# Tuning a minibinder against a Pedobacter CRP-like protein

The target is a CRP-like cAMP-binding protein from Pedobacter, possibly just one domain of it. The site lies near the start of the chain, where helices and loops present hydrophobic side chains alongside basic and polar ones.

Target sequence: MKIKSIKEIKLFLNFFLPIINNTNRHALRYVFRHSIFEEIPSGNKISVDTFFGYSDSFILVLQGFVSGYILECPMPRRDVWLGVSGSVYFNESVVNEAKGFNLEALEDSWVLIIPRKELEKGCDDYPILNRLFSHLLFPNAIRDLNSITLLSKLDGSANKLRYFKTIYPKVWKQVPERIYRTYLIQPDF

Starting binder, 65 residues: DEKEIEEFAEYLRKLLRKLRNGQFSEKEKEEARYFLDLAQDVVEDYDEKDRHYFFKLIEELYKLL

Folding the sequences together gives this model.
């Protein structure tokens, strides 16, 4: 496993500082040790499932802007998630013809990939990690899913674009047209 | 690599100097403690010589917190 650096310490703390305290600091240290940091330069792509043999994981965007997509040959790729700094995605590894979950960086990005199995093992030693699941990881992941679901159901491109700007106010202009189409947003402009 | 290790060492030495000057708030001390918790995990993977140096430095820092 790659040796972690001072930059990765700072990125981790920037994400977790709002919730870290004397009660959970050792549990969060466990998370730091058992997770993978991945730098994705703008335009680059990674396959998340190959890191852990297609096991379930949480993907945290520590910094940057990424698009999550699936491949299902011969179908065009389908982008299913947009992650900004602070975003969480629950990657449930499902074996199908799509062959897994992938990320493309829309700007220089850093992500943290937390294996579900390592978090479950950690709960034996650090029961407080159950609160990390219930108060941080799942709520953030569910919020993003709710936003994407509403976006998919809004009637009309203008309404979709207005809502899209609301949920991604700083980065919506950076999303390429090819990705817009996957979210069923057809820019009339 | 050697550049990242030296940068890390300089950061810790600067932190030590600041703590010895006694001008840290309790919040800043707590954040430094959290940083040092993670620093230990990073250092555990270093070669023995570097690991010994960093553990001594981190131990000194914890004593001031």
């Amino acid at each position: 496993m790659k040796i972690k650096s001072i930059k990765e310490i700072k990125l981790f703390l920037n994400f977790f500082l709002p919730i870290i305290n004397n009660t959970n600091r050792h549990a969060l240290r466990y998370v730091f040790r058992h997770s993978i940091f991945e730098e994705i330069p703008s335009g680059n792509k990674i396959s998340v499932d190959t890191f852990f043999g297609y096991s379930d994981s949480f993907i945290l965007v520590l910094q940057g802007f990424v698009s999550g997509y699936i491949l299902e040959c011969p179908m065009p790729r389908r982008d299913v998630w947009l992650g900004v700094s602070g975003s969480v995605y629950f990657n449930e590894s499902v074996v199908n013809e799509a062959k897994g979950f992938n990320l493309e960086a829309l700007e220089d990005s850093w992500v943290l990939i937390i294996p579900r199995k390592e978090l479950e093992k950690g709960c034996d030693d650090y029961p407080i990690l159950n609160r990390l699941f219930s108060h941080l990881l799942f709520p953030n992941a569910i919020r993003d899913l709710n936003s994407i679901t509403l976006l998919s159901k809004l009637d009309g491109s203008a309404n979709k674009l207005r809502y899209f700007k609301t949920i991604y106010p700083k980065v919506w202009k950076q999303v390429p047209e090819r990705i817009y189409r996957t979210y069923l947003i057809q820019p009339d402009f | 690599d050697e550049k990242e290790i030296e940068e890390f060492a300089e950061y810790l030495r600067k932190l030590l100097r600041k703590l010895r000057n006694g001008q840290f708030s309790e919040k800043e001390k707590e954040e430094a403690r959290y940083f040092l918790d993670l620093a230990q995990d990073v250092v555990e993977d270093y070669d023995e010589k570097d690991r010994h140096y960093f553990f001594k430095l981190i131990e000194e820092l914890y004593k001031l917190l």

All structures and binding outcomes here are computed predictions, not assay measurements. Each variant builds on, and is compared with, the best design so far. Residues belong to the binder unless marked as the target's.

## Tyr11Glu, Glu30Gln, Gln40Glu

Looking at Tyr11Glu, Glu30Gln and Gln40Glu, the predicted binding verdict is unfavorable. Glu11 and Glu40 form salt bridges with target Lys10 and Arg29, and Gln30 settles against target Asn22. However, Tyr34 shifts off target Ile20 and Asn21, and Asp37 loses a backbone hydrogen bond to target Arg29, which may outweigh the gains. The starting design stays.

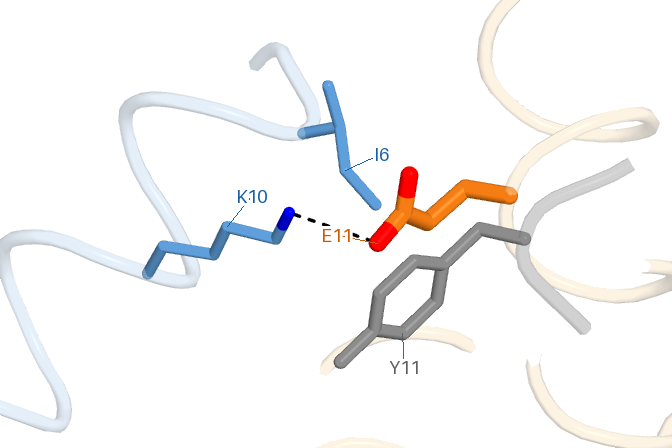
Tyr11Glu beside target Ile6 and Lys10, with the old side chain gray, the new one orange and target residues blue. Dashes in these pictures mark polar contacts in a single prediction; the text goes by what most predictions agree on, which may be fewer bonds.

## Tyr34Leu, Gln40Glu, Val42Ser

When it comes to Tyr34Leu, Gln40Glu and Val42Ser, modelled binding gets worse. Leu34 trades target Ile20 and Asn21 for target Leu17 and Asn22, while Glu40 finds no lasting partner. Small, polar Ser42 gives up valine's packing against target Lys4, Ile9 and Phe32, plausibly leaving hydrophobic surface uncovered.

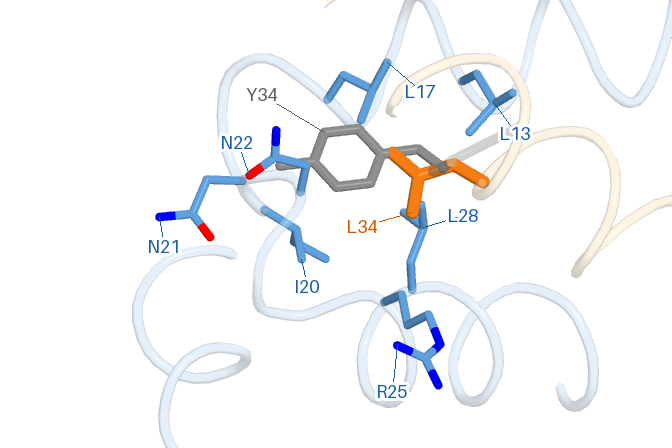
Tyr34Leu among target Leu17, Ile20, Asn21, Asn22 and Arg25.

## Glu31Met, Phe35Trp, Asp41Phe

For the Glu31Met, Phe35Trp and Asp41Phe variant, predicted binding strength shrinks sharply. Met31 and Trp35 keep their predecessors' partners. Phe41 still lies against target Arg29 and Phe32, but an uncharged ring cannot replace the salt bridges to target Arg29 and Arg33, probably the main cost.

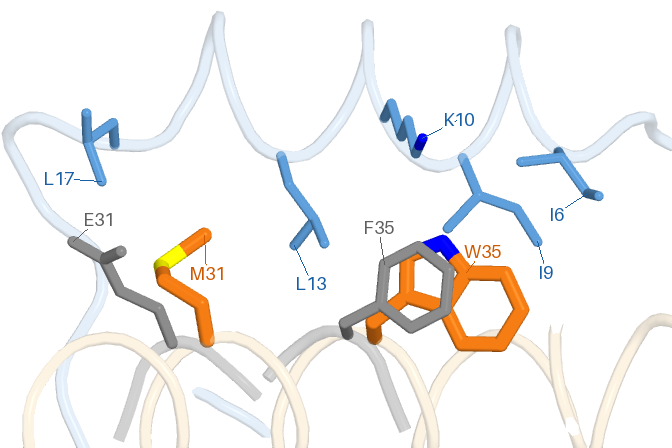
Phe35Trp and Glu31Met with target Ile6, Ile9, Leu13 and Leu17.

## Glu4Met, Tyr11Glu, Tyr46Phe

Looking at Glu4Met, Tyr11Glu and Tyr46Phe, the computed verdict is favorable, and all three carry forward. Met4 gains packing against target Ile3, which position 46 still contacts without its hydroxyl. Glu11 again pairs with target Lys10. A more hydrophobic setting for target Ile3 may help, though no mutation is tested alone.

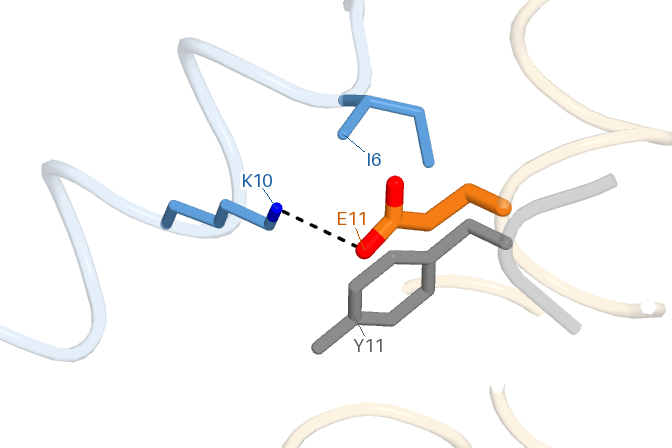
Tyr11Glu next to target Ile6 and Lys10.

## Glu31Val, Tyr34Leu, Ala39Ile

With Glu31Val, Tyr34Leu and Ala39Ile, predicted binding gets better, making this the best design so far. Position 31 moves from target Leu17 to target Ile20, and Leu34 nestles among target Leu13, Ile20, Arg25, Leu28 and Arg29. Ile39 only grazes the target. Leu34 sits differently in the earlier, weaker variant, so its value probably depends on its neighbors.

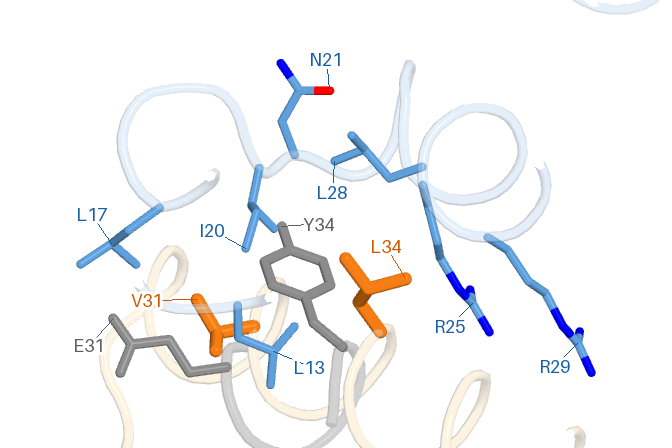
Tyr34Leu and Glu31Val with target Leu13, Leu17, Ile20, Arg25 and Leu28.

## Phe8Asp, Leu38Tyr, Asp41Glu

For Phe8Asp, Leu38Tyr and Asp41Glu, expected binding strength falls steeply. Asp8 hydrogen-bonds to the backbone of target Ile6 but loses target Ile9. Tyr38 keeps leucine's partners, and Glu41 keeps the salt bridges. The likely trouble is putting a charge at position 8 and a hydroxyl at 38 against hydrophobic surface.

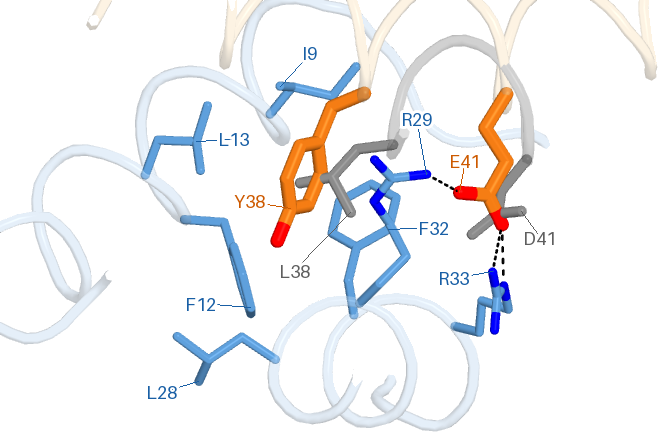
Leu38Tyr and Asp41Glu with target Phe12, Leu13, Arg29, Phe32 and Arg33.

## Phe8Met, Glu11Trp, Glu30Asn

The predicted verdict on Phe8Met, Glu11Trp and Glu30Asn is unfavorable. Met8 merely brushes target Ile6, where phenylalanine covers target Ser5, Ile6 and Ile9, and Trp11 forfeits the salt bridge to target Lys10. Either loss could matter. Asn30 stays against target Asn21 and Asn22.

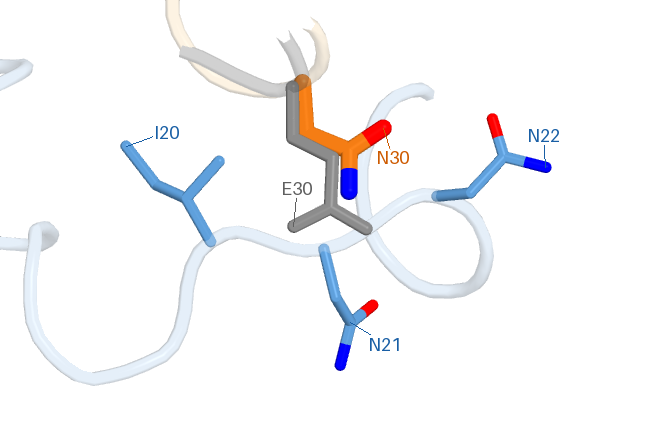
Glu30Asn beside target Ile20, Asn21 and Asn22.

## Glu26Arg, Arg33Gln, Val42Ala

When it comes to Glu26Arg, Arg33Gln and Val42Ala, modelled binding stays about where it was, so none is kept. Position 26 remains off the interface. Gln33 replaces a like-charge encounter with target Arg25 by a hydrogen bond, perhaps offsetting Ala42's lost contact with target Phe32.

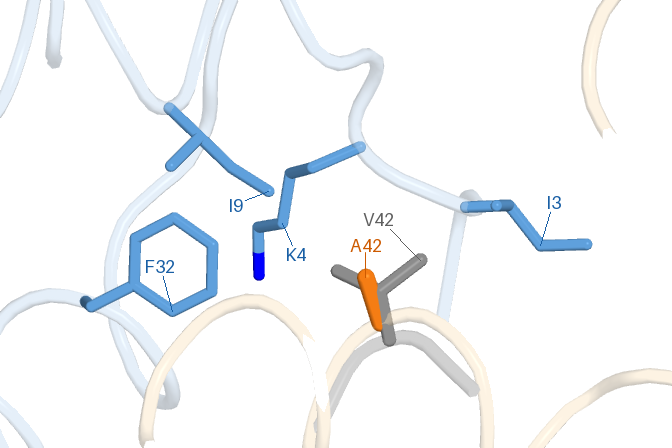
Val42Ala with target Ile3, Lys4, Ile9 and Phe32.

## Glu30Leu, Leu38Met, Gln40Glu

For Glu30Leu, Leu38Met and Gln40Glu, predicted binding strength persists, and the best design so far stands. Flexible, hydrophobic Met38 retains target Ile9, Phe12, Leu13 and Phe32. Leu30 additionally reaches target Ile20 and Arg25, and Glu40 pairs with target Arg29, without evident net benefit.

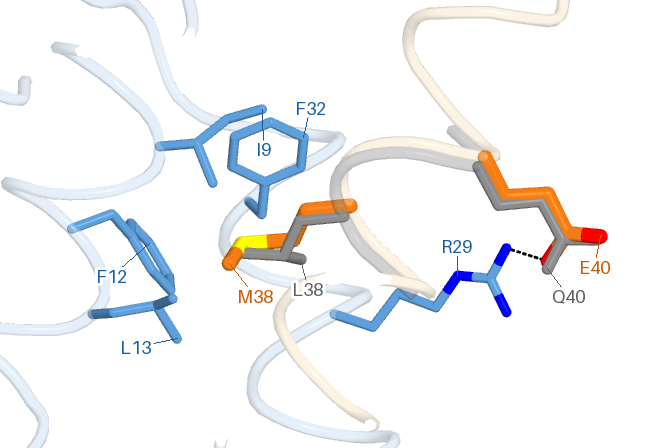
Leu38Met and Gln40Glu with target Ile9, Phe12, Leu13, Arg29 and Phe32.

## Glu30Ala, Arg33Ile, Tyr62Arg

Looking at Glu30Ala, Arg33Ile and Tyr62Arg, the computed verdict is neutral, and nothing carries forward. Ala30 and Ile33 both release target Asn22 while staying against target Asn21 and Arg25, respectively. Position 62 has almost no contact to lose. These positions look peripheral.

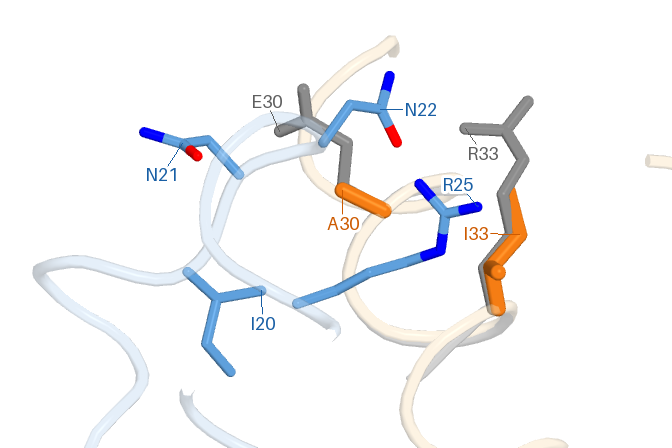
Glu30Ala and Arg33Ile near target Asn21, Asn22 and Arg25.

## Glu30Asp, Arg33Met, Leu38Phe

With Glu30Asp, Arg33Met and Leu38Phe, predicted binding hardly moves, so the variant is set aside. Asp30 and Met33 let go of target Asn22, while Phe38 keeps leucine's partners and adds target Leu28. A ring apparently fits here, so ring bulk alone is unlikely to explain the Tyr38 variant.

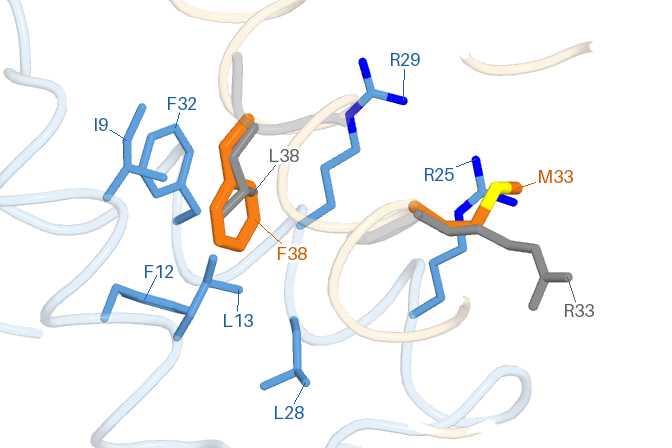
Leu38Phe and Arg33Met with target Phe12, Arg25, Leu28 and Phe32.

## Glu30Gln, Phe35Lys, Asp45Gly

For Glu30Gln, Phe35Lys and Asp45Gly, expected binding strength roughly holds, and none is adopted. Lys35 loses target Ile9 but still leans on target Leu13, presumably through its hydrocarbon stem. Gln30 keeps target Asn21, and position 45 has no stable partner either way.

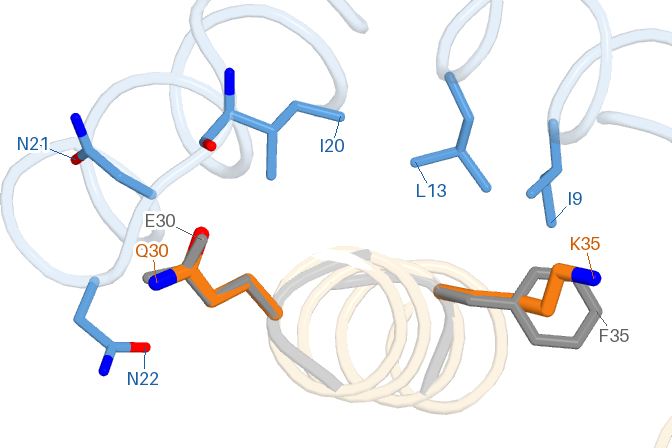
Glu30Gln and Phe35Lys with target Ile9, Leu13, Asn21 and Asn22.

## Arg33Gln, Asp37Asn, Asp41Asn

Looking at Arg33Gln, Asp37Asn and Asp41Asn, the predicted verdict is unfavorable. Asparagine is about aspartate's size but uncharged, so the salt bridges to target Arg25, Arg29 and Arg33 disappear. Since Arg33Gln also appears in a neutral variant, the missing acids are the likelier cause.

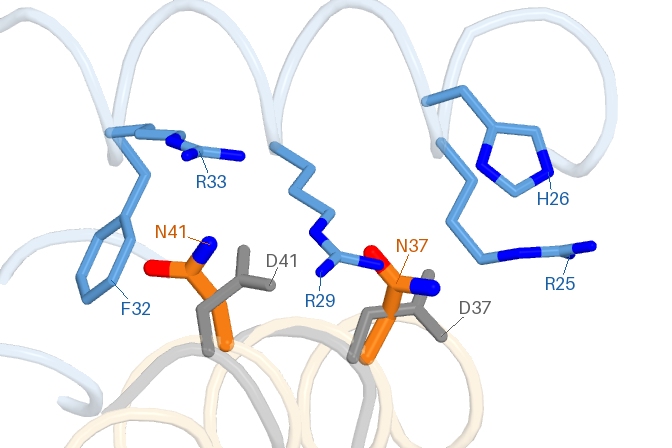
Asp41Asn and Asp37Asn facing target Arg25, Arg29 and Arg33.

## Phe8Gln, Leu34Ala, Val42Tyr

When it comes to Phe8Gln, Leu34Ala and Val42Tyr, modelled binding gets far worse. Gln8 loses target Ile9, and short Ala34 only skims the surface leucine fills. Tyr42 leaves target Phe32 for the target's Ile3 to Ile6 stretch and Ile9, while Met4 loses target Ile3. Tyrosine's new contacts apparently cannot make up for the lost packing.

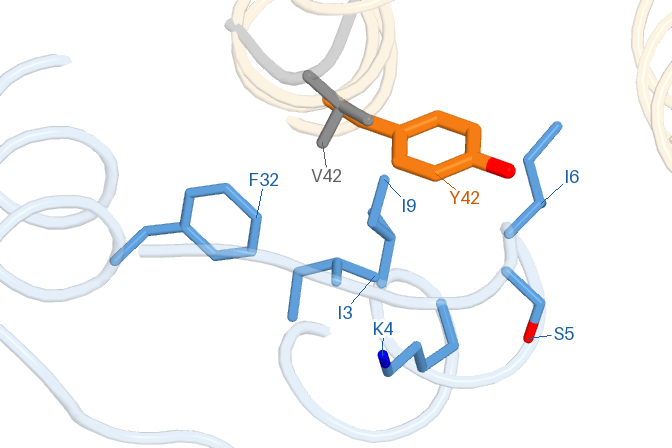
Val42Tyr with target Ile3, Lys4, Ser5, Ile6, Ile9 and Phe32.

## Phe8Trp, Glu26Ile, Leu38Val

For Phe8Trp, Glu26Ile and Leu38Val, predicted binding strength shrinks. Trp8 preserves phenylalanine's partners, and Ile26 stays off the interface. Shorter Val38 no longer reaches target Phe12, Leu13 or Arg29, suggesting an underfilled pocket.

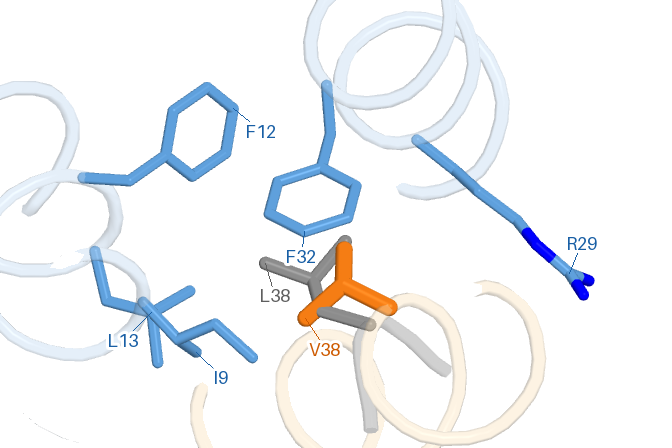
Leu38Val among target Ile9, Phe12, Leu13, Arg29 and Phe32.

## Met4Ile, Asp37Asn, Leu38Phe

The computed verdict on Met4Ile, Asp37Asn and Leu38Phe is unfavorable. Ile4 nearly loses target Ile3, and Asn37 gives up the salt bridges to target Arg25 and Arg29. Phe38 keeps its packing and is tolerated in an earlier variant, so suspicion falls on the other two.

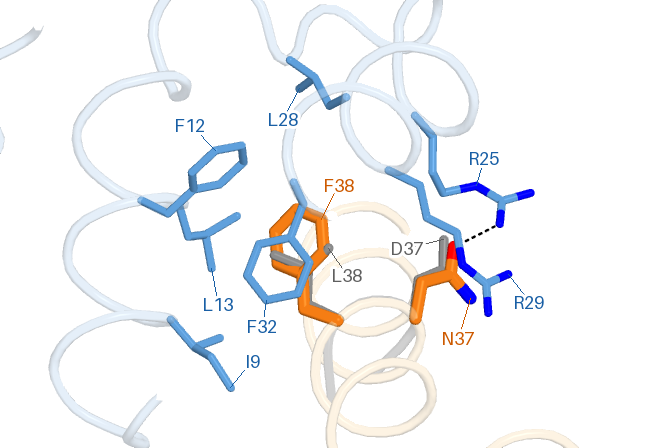
Leu38Phe and Asp37Asn with target Phe12, Leu13, Arg25, Arg29 and Phe32.

## The resulting design

The best design overall combines Glu4Met, Tyr11Glu and Tyr46Phe with Glu31Val, Tyr34Leu and Ala39Ile. It is predicted to bind far better than the start, with a confidently modelled interface.

Final sequence: DEKMIEEFAEELRKLLRKLRNGQFSEKEKEVARLFLDLIQDVVEDFDEKDRHYFFKLIEELYKLL

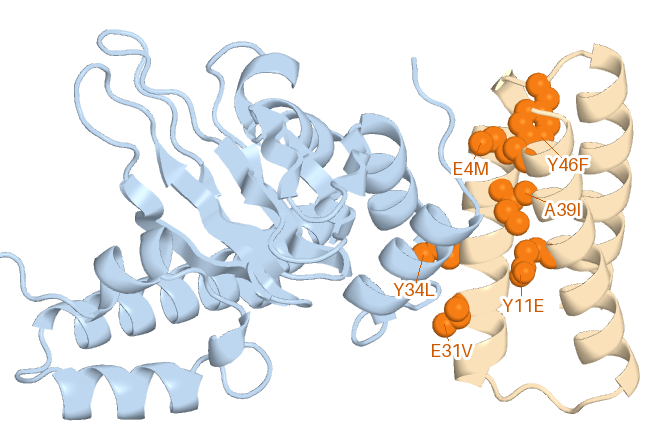
The final complex, with the target pale blue, the binder pale orange and side chains that differ from the start as orange spheres.

## What this target wants

Because the mutations come in groups, these preferences are inferences. The predictions favor a hydrophobic center: Phe8 over target Ile6 and Ile9, Leu34 among target Leu13, Ile20 and Leu28, and Leu38 against target Ile9, Phe12, Leu13 and Phe32. Methionine or phenylalanine also seems acceptable at 38. Beside this center, they favor acids at 37 and 41 to pair with target Arg25, Arg29 and Arg33.

Around the edges, the favored design puts Met4 and Phe46 on target Ile3, Val31 on target Ile20, and Glu11 opposite target Lys10. Positions 30 and 33 look forgiving. The predictions argue against replacing Phe8, removing the charge at 37 or 41, shrinking 34 to alanine, or putting valine or tyrosine at 38.